# Antibody variants against a bacterial DUF4258 domain-containing protein

The target is a bacterial DUF4258 domain-containing protein: MINKYRQHAIKRMFERGITEFDIDLALSNGRVIEDYPNDYPLPSCLWLGYIGSRPIHIVFSDNHSFGERIIITVYEPNPTQWSEGFTTRVTS

The starting antibody Fv, numbered sequentially along each chain: VH: QVQLQESGPGLVKPSETLSLTCSISGVPISSHFWSWIRQSPGKGLEWIGYILSDGYTDYNPSLKSRLTISVDTSKNQFSLKITSVTAADTAVYYCASGGVLLGGALLYWGQGTPVTVSS VL: EIVLTQSPATLSVSPGGRASLSCRASQSIDSDLSWYQQKPGQAPRLVIYGASNRATDISPRFSGSRSGTDFNLTISRMQSGDFAVYFCQQDYDVPFTFGQGTKLEIK

All structures and binding outcomes here come from computational prediction, not measurement.

## Trial 1: heavy-chain Y to R at position 50

What happens when R replaces this CDR-H2 aromatic?

Predicted binding is about the same, so the starting design remains the baseline. Y50 hydrogen-bonds to and rests against target H8, whereas R50 only grazes it. Heavy-chain Y56 gains a hydrogen bond to target K11, which may compensate.

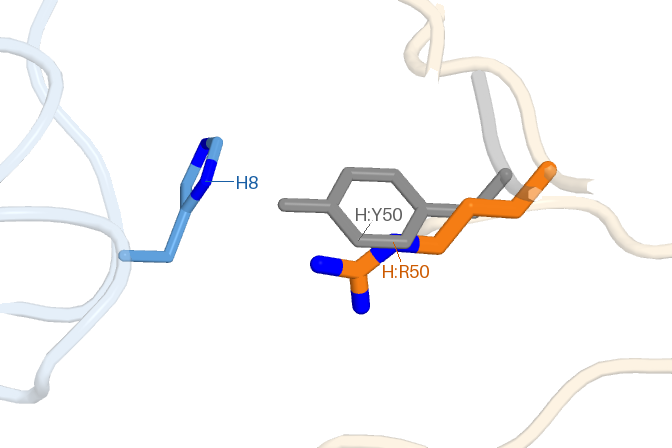
Heavy-chain Y to R at position 50 beside target H8, with the old side chain gray, the new one orange and target residues blue. Dashes in these pictures mark polar contacts in a single prediction; the text counts only contacts that most of the models share.

## Trial 2: light-chain R to S at position 54

How does a short side chain fare at this CDR-L2 position?

The predicted effect is neutral, and R54 stays. Both residues hydrogen-bond to target Y40 through their backbone, which probably makes the side chain dispensable.

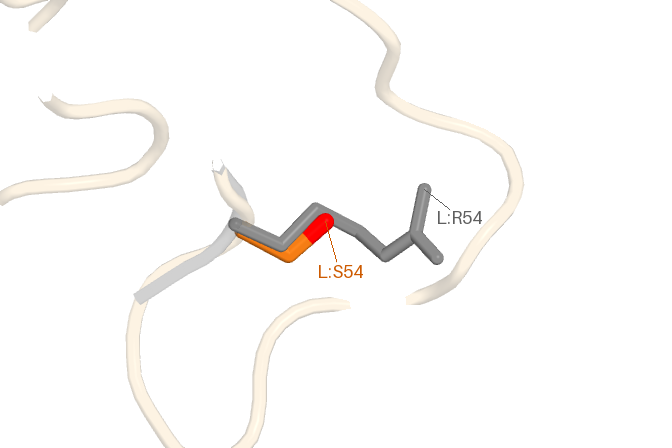
Light-chain R to S at position 54, with no target residue close enough to show.

## Trial 3: light-chain Y to S at position 92

What follows from removing this CDR-L3 ring?

The variant draws level with the baseline in the prediction and is not kept. Y92 only brushes target Q7, so little seems lost when S92 makes no lasting contact. Elsewhere, heavy-chain Y56 gains a hydrogen bond to target K11, while heavy-chain Y50 loses its packing against target H8.

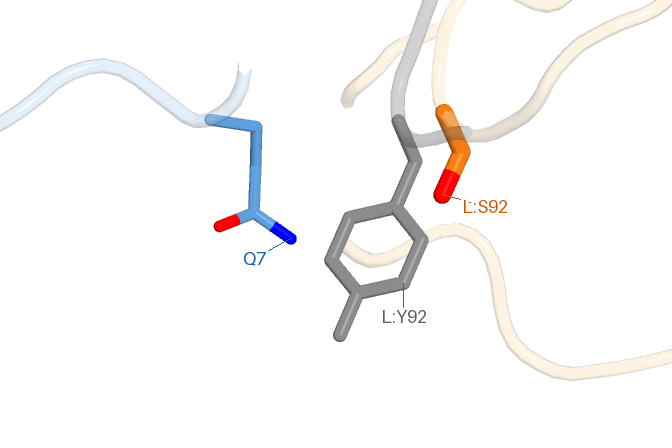
Light-chain Y to S at position 92, near target Q7.

## Trial 4: heavy-chain S to L at position 30 and Y to H at position 56; light-chain Y to L at position 92

How do these changes in CDR-H1, CDR-H2 and CDR-L3 work together?

They are predicted to impair binding and are dropped. In the baseline, heavy-chain S30 hydrogen-bonds to target Y36 and R89, heavy-chain Y56 lies against target H8, R12 and E15 with a hydrogen bond to E15, and light-chain Y92 grazes target Q7. The variant cannot be placed reliably on the target, so its contacts are unknown and no single change can be blamed.

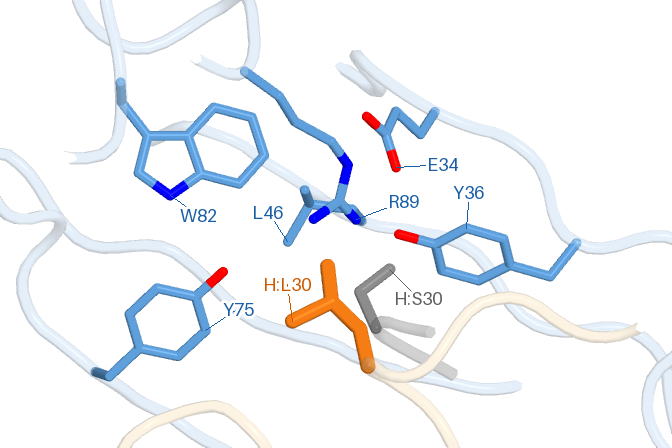
Heavy-chain S to L at position 30, with target residues including Y36 and R89.

## Trial 5: light-chain D to W at position 91

What does a bulky aromatic do here in CDR-L3?

This variant is expected to be a weaker binder, so D91 stays. D91 has no lasting target contact, and W91 only skims target R6. These contacts do not explain the loss, though a negative charge may suit the surroundings of R6 better than a large ring.

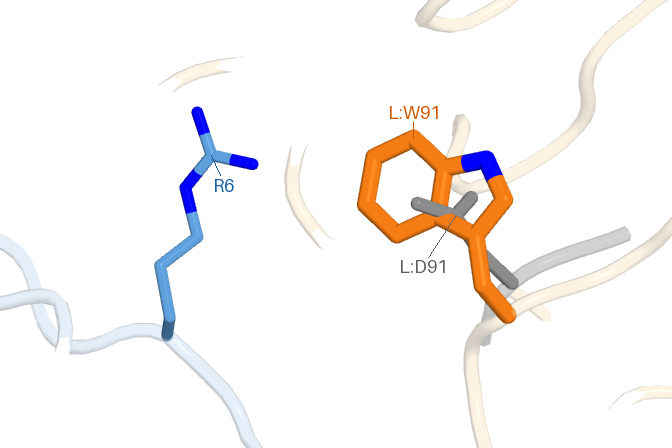
Light-chain D to W at position 91, near target R6.

## Trial 6: heavy-chain L to S at position 101

What if this hydrophobic CDR-H3 residue becomes small and polar?

Predicted binding holds steady, and the baseline keeps L101. It nestles against target P41, L42, S61 and I70, and its backbone hydrogen-bonds to target R6. S101 still touches L42 and hydrogen-bonds to the backbone of target Y40 and L42, while heavy-chain V100 gains contact with target V59. These gains may offset the lost packing.

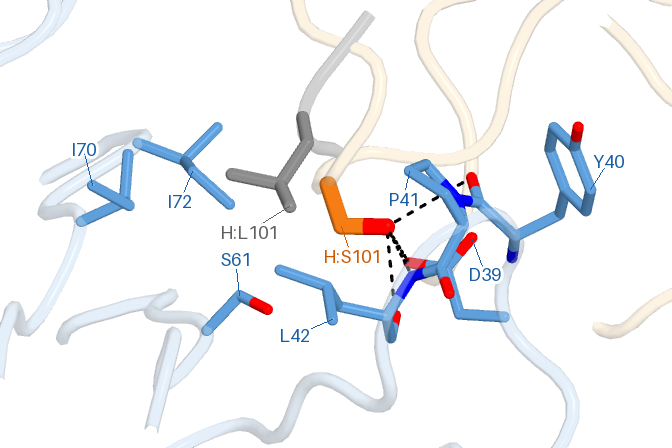
Heavy-chain L to S at position 101, among target residues including Y40, P41, L42 and I70.

## Trial 7: heavy-chain F to M at position 33, D to R at position 54 and V to S at position 100

What comes of changing each heavy-chain CDR at once?

The predicted effect is strongly negative, and the set is discarded. In the baseline, F33 rests on target H8, D54 forms a salt bridge with target R12 and touches Y75, and V100 meets target I72. No dependable binding position emerges for the variant. Repulsion between R54 and target R12 is plausible, but so is lost hydrophobic packing, and this trial cannot separate them.

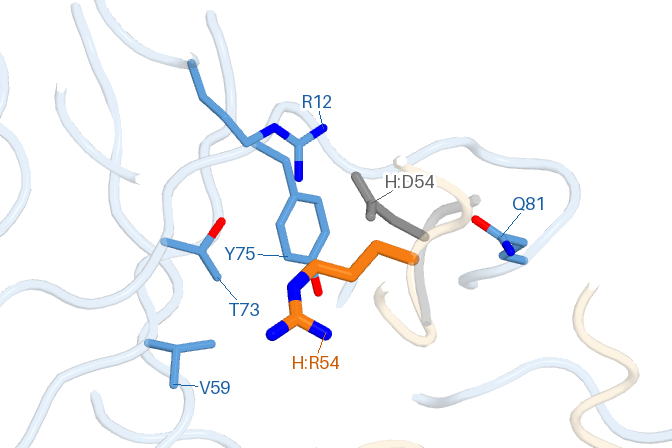
Heavy-chain D to R at position 54, overlaid on the earlier design's pose near target R12 and Y75.

## Trial 8: heavy-chain S to K at position 31

How does a positive charge fare at this CDR-H1 site?

It is predicted to leave binding much as it is, and S31 stays. Both residues lie against target Y36, but K31 loses the hydrogen bond to target D39 and forms no salt bridge in its place. A nearby opposite charge does not guarantee a pairing.

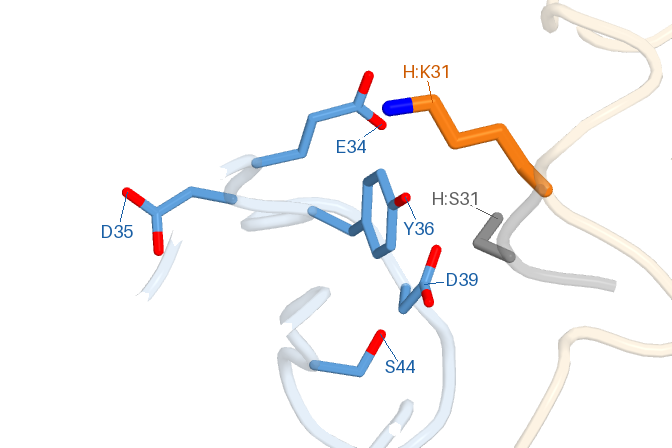
Heavy-chain S to K at position 31, with target residues including Y36 and D39.

## Trial 9: heavy-chain P to S at position 28 and S to N at position 30; light-chain V to T at position 94

What do these polar replacements in CDR-H1 and CDR-L3 do?

The variant comes out ahead in the prediction and becomes the baseline. Heavy-chain S28 touches target Y36, as P28 does. Heavy-chain N30 keeps the hydrogen bond to target R89, loses the one to Y36, and lies against both. Light-chain T94, like V94, only grazes target K11. Heavy-chain V100 also gains contact with target D39 and a backbone-to-backbone hydrogen bond with Y40. A closer fit may explain the gain, but no one change can be credited.

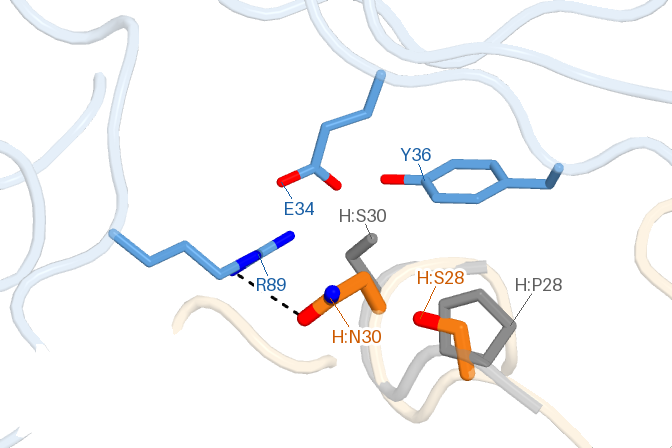
Heavy-chain S to N at position 30 and P to S at position 28, near target E34, Y36 and R89.

## Trial 10: light-chain A to V at position 55

What does a little more bulk do in CDR-L2?

It is predicted to improve binding, and V55 joins the baseline. Both residues make only glancing contact with target Y40, so the contacts leave the gain unexplained.

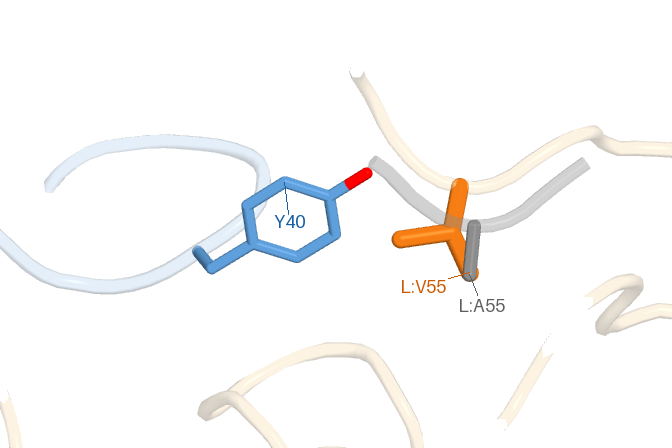
Light-chain A to V at position 55, near target Y40.

## Trial 11: heavy-chain N to G at position 30, L to E at position 52 and V to R at position 100; light-chain V to A at position 55

How do added charges combine with smaller side chains?

The net predicted effect is neutral, and none of these changes is kept. Heavy-chain E52 retains the contact L52 has with target H8, hydrogen-bonds to H8 and T73, and forms a salt bridge with target R12. Heavy-chain R100 pairs with target D39 and touches Y36, but gives up V100's contacts with target S44, I72 and the Y40 backbone.

Heavy-chain G30 loses the hydrogen bond to target R89, and light-chain A55 still just brushes target Y40. Heavy-chain S31 and H32 also lose their hydrogen bonds to target D39. Gains and losses may cancel.

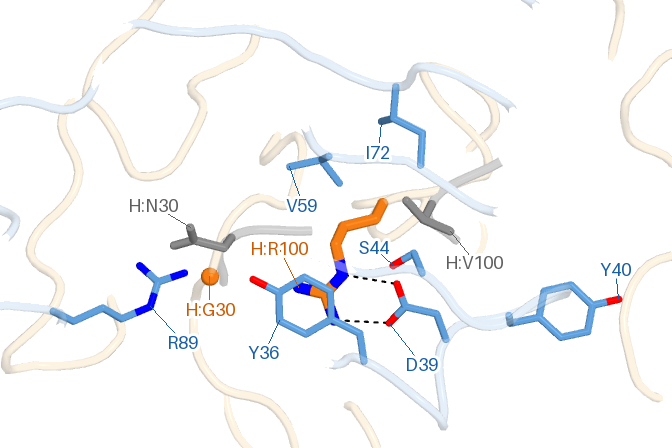
Heavy-chain V to R at position 100 and N to G at position 30, with target residues including D39, I72 and R89.

## Trial 12: light-chain R to E at position 54

What happens when this CDR-L2 charge is reversed?

Neither version leads in the prediction, so R54 stays. Each only skims target Y40, although the variant gains a hydrogen bond from heavy-chain N30 to target Y36. Together with trial 2, this suggests that charge matters little here.

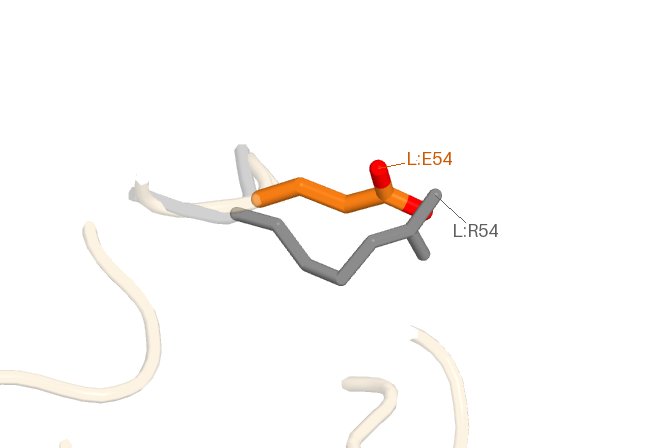
Light-chain R to E at position 54, with no target residue near enough to draw.

## Trial 13: heavy-chain G to E at position 99

What does an acidic side chain do at this CDR-H3 position?

The variant falls behind in the prediction and is dropped. G99 only grazes target Y40. E99 presses against target D39 and Y40 and hydrogen-bonds to the Y40 backbone, but brings its negative charge close to D39. Heavy-chain H32 loses its hydrogen bond to D39, and heavy-chain F33 and L52 lose contact with target I72 and T73, respectively. Repulsion probably outweighs the added contact.

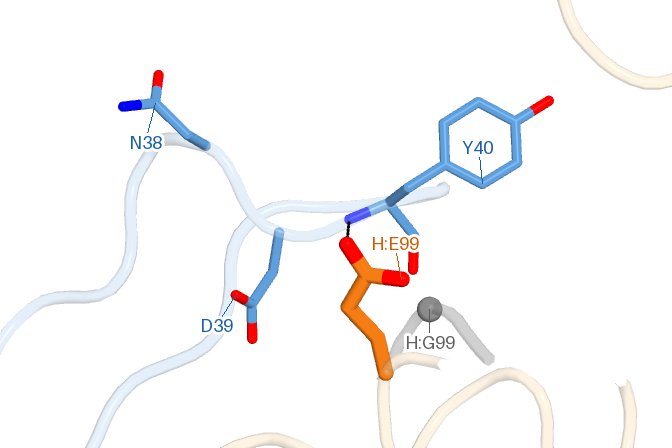
Heavy-chain G to E at position 99, beside target N38, D39 and Y40.

## Trial 14: heavy-chain D to F at position 54

How does an aromatic ring compare with this CDR-H2 acid?

The predicted effect is negative, so D54 stays. F54 still meets target Y75 and adds a backbone hydrogen bond to target Q81, but cannot form the salt bridge to target R12. Heavy-chain L52 also loses contact with target H8 and T73, and heavy-chain S31 its hydrogen bond to target D39. A preference for an acid here would fit trial 7 too.

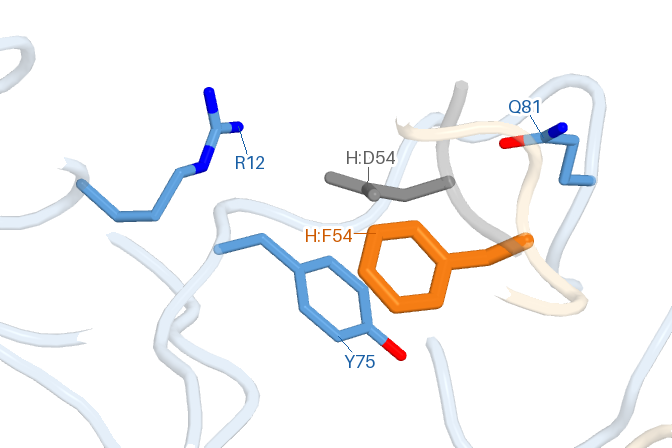
Heavy-chain D to F at position 54, with target R12, Y75 and Q81.

## Trial 15: heavy-chain H to R at position 32

What does a longer, positively charged side chain do here in CDR-H1?

This variant is expected to be a much stronger binder and becomes the baseline. The hydrogen bond from H32 to target D39 becomes a salt bridge from R32, whose reach and dependable charge probably drive the gain. Heavy-chain S31 moves its hydrogen bond from target D39 to Y36 and touches target V59, while the backbone of heavy-chain D54 hydrogen-bonds to target Q81.

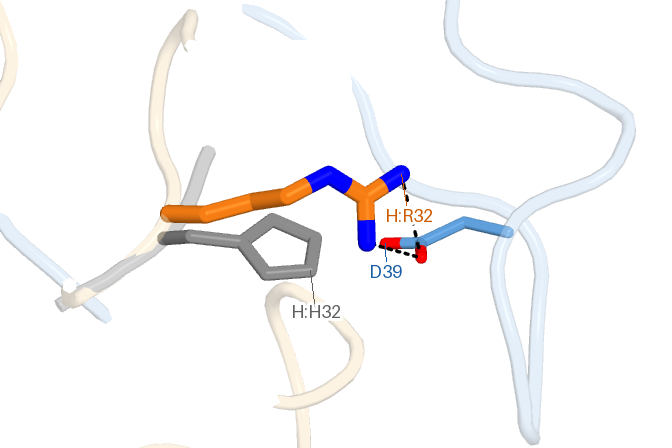
Heavy-chain H to R at position 32, facing target D39.

## Trial 16: heavy-chain L to E at position 52, S to P at position 53, G to P at position 99 and G to V at position 103

How do these CDR-H2 and CDR-H3 changes fare together?

The predicted effect is positive, and all enter the baseline. E52 keeps L52's contact with target H8, gives up T73 and forms a salt bridge with target R12. The other positions go from glancing contacts to closer packing: P53 against target T73, P99 against target Y40, and V103 against target R6 and H8.

Heavy-chain D54 switches its salt bridge from target R12 to R16 and loses its bond to Q81, while heavy-chain D58 pairs with R12. Charge pairing, fuller packing and stiffer loops could all contribute. None is isolated, and E52 also appears in the neutral trial 11.

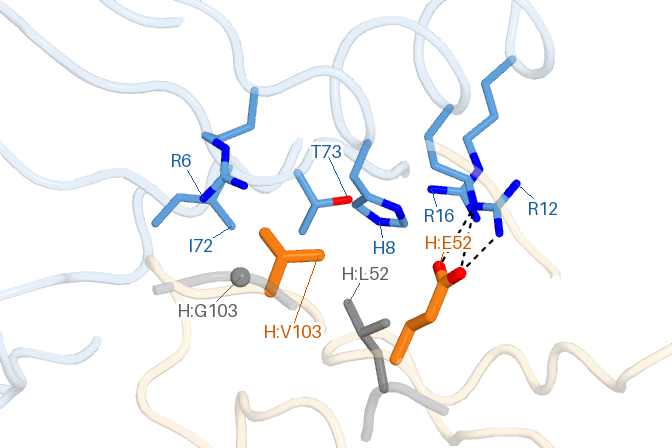
Heavy-chain L to E at position 52 and G to V at position 103, with target residues including R6, H8 and R12.

## Trial 17: light-chain Y to T at position 49

What happens when this framework aromatic shrinks?

The change is predicted to impair binding, so Y49 stays. Its ring lies against target Y40 and P41, whereas T49 makes no lasting contact, probably because it is too short. New contact between heavy-chain L102 and target Y40 apparently does not compensate.

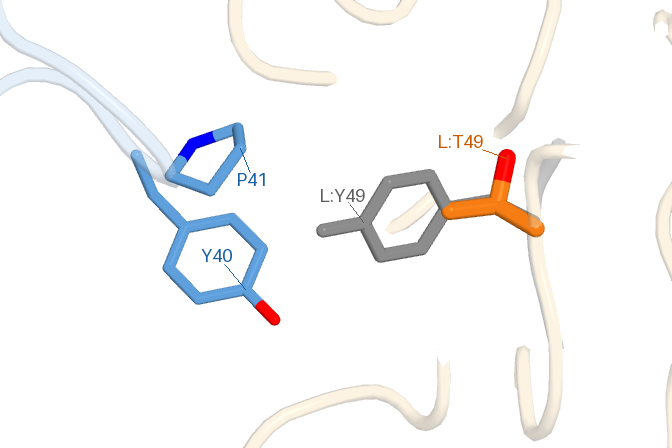
Light-chain Y to T at position 49, beside target Y40 and P41.

## The resulting design and what the target wants

The best design is that of trial 16, which also carries the changes from trials 9, 10 and 15. It is expected to be a far stronger binder than the starting antibody, and its interface is predicted with confidence.

Its sequence is: VH: QVQLQESGPGLVKPSETLSLTCSISGVSINSRFWSWIRQSPGKGLEWIGYIEPDGYTDYNPSLKSRLTISVDTSKNQFSLKITSVTAADTAVYYCASGPVLLVGALLYWGQGTPVTVSS VL: EIVLTQSPATLSVSPGGRASLSCRASQSIDSDLSWYQQKPGQAPRLVIYGASNRVTDISPRFSGSRSGTDFNLTISRMQSGDFAVYFCQQDYDTPFTFGQGTKLEIK

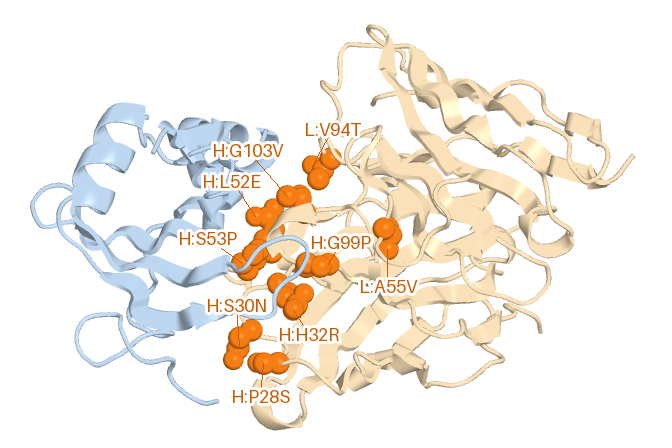
The whole final complex, with the target pale blue, the binder pale orange and side chains that differ from the start as orange spheres.

The predictions favor well-placed complementary charges. The clearest case is heavy-chain R32 opposite target D39. The target's basic residues are met by acids: heavy-chain E52 and D58 at R12, heavy-chain D54 at R16, and light-chain D32 and D91 at R6, with light-chain D93 at K11. Of these acids, only heavy-chain D54 and light-chain D91 are tested alone, and replacing either impairs predicted binding.

The predictions also favor an aromatic at light-chain position 49, against target Y40 and P41, and V over A at light-chain position 55. Hydrophobic CDR-H3 residues at heavy-chain positions 99 to 103 cover target Y40, P41, L42, V59, I70 and I72, though position 101 tolerates S. Heavy-chain F33 and V103 rest against target H8, and polar heavy-chain N30 and S31 meet the Y36 and R89 patch. Light-chain position 54 accepts varied side chains.

The predictions argue against an acid at heavy-chain position 99 beside target D39, an aromatic in place of heavy-chain D54 or light-chain D91, and a small side chain in place of light-chain Y49.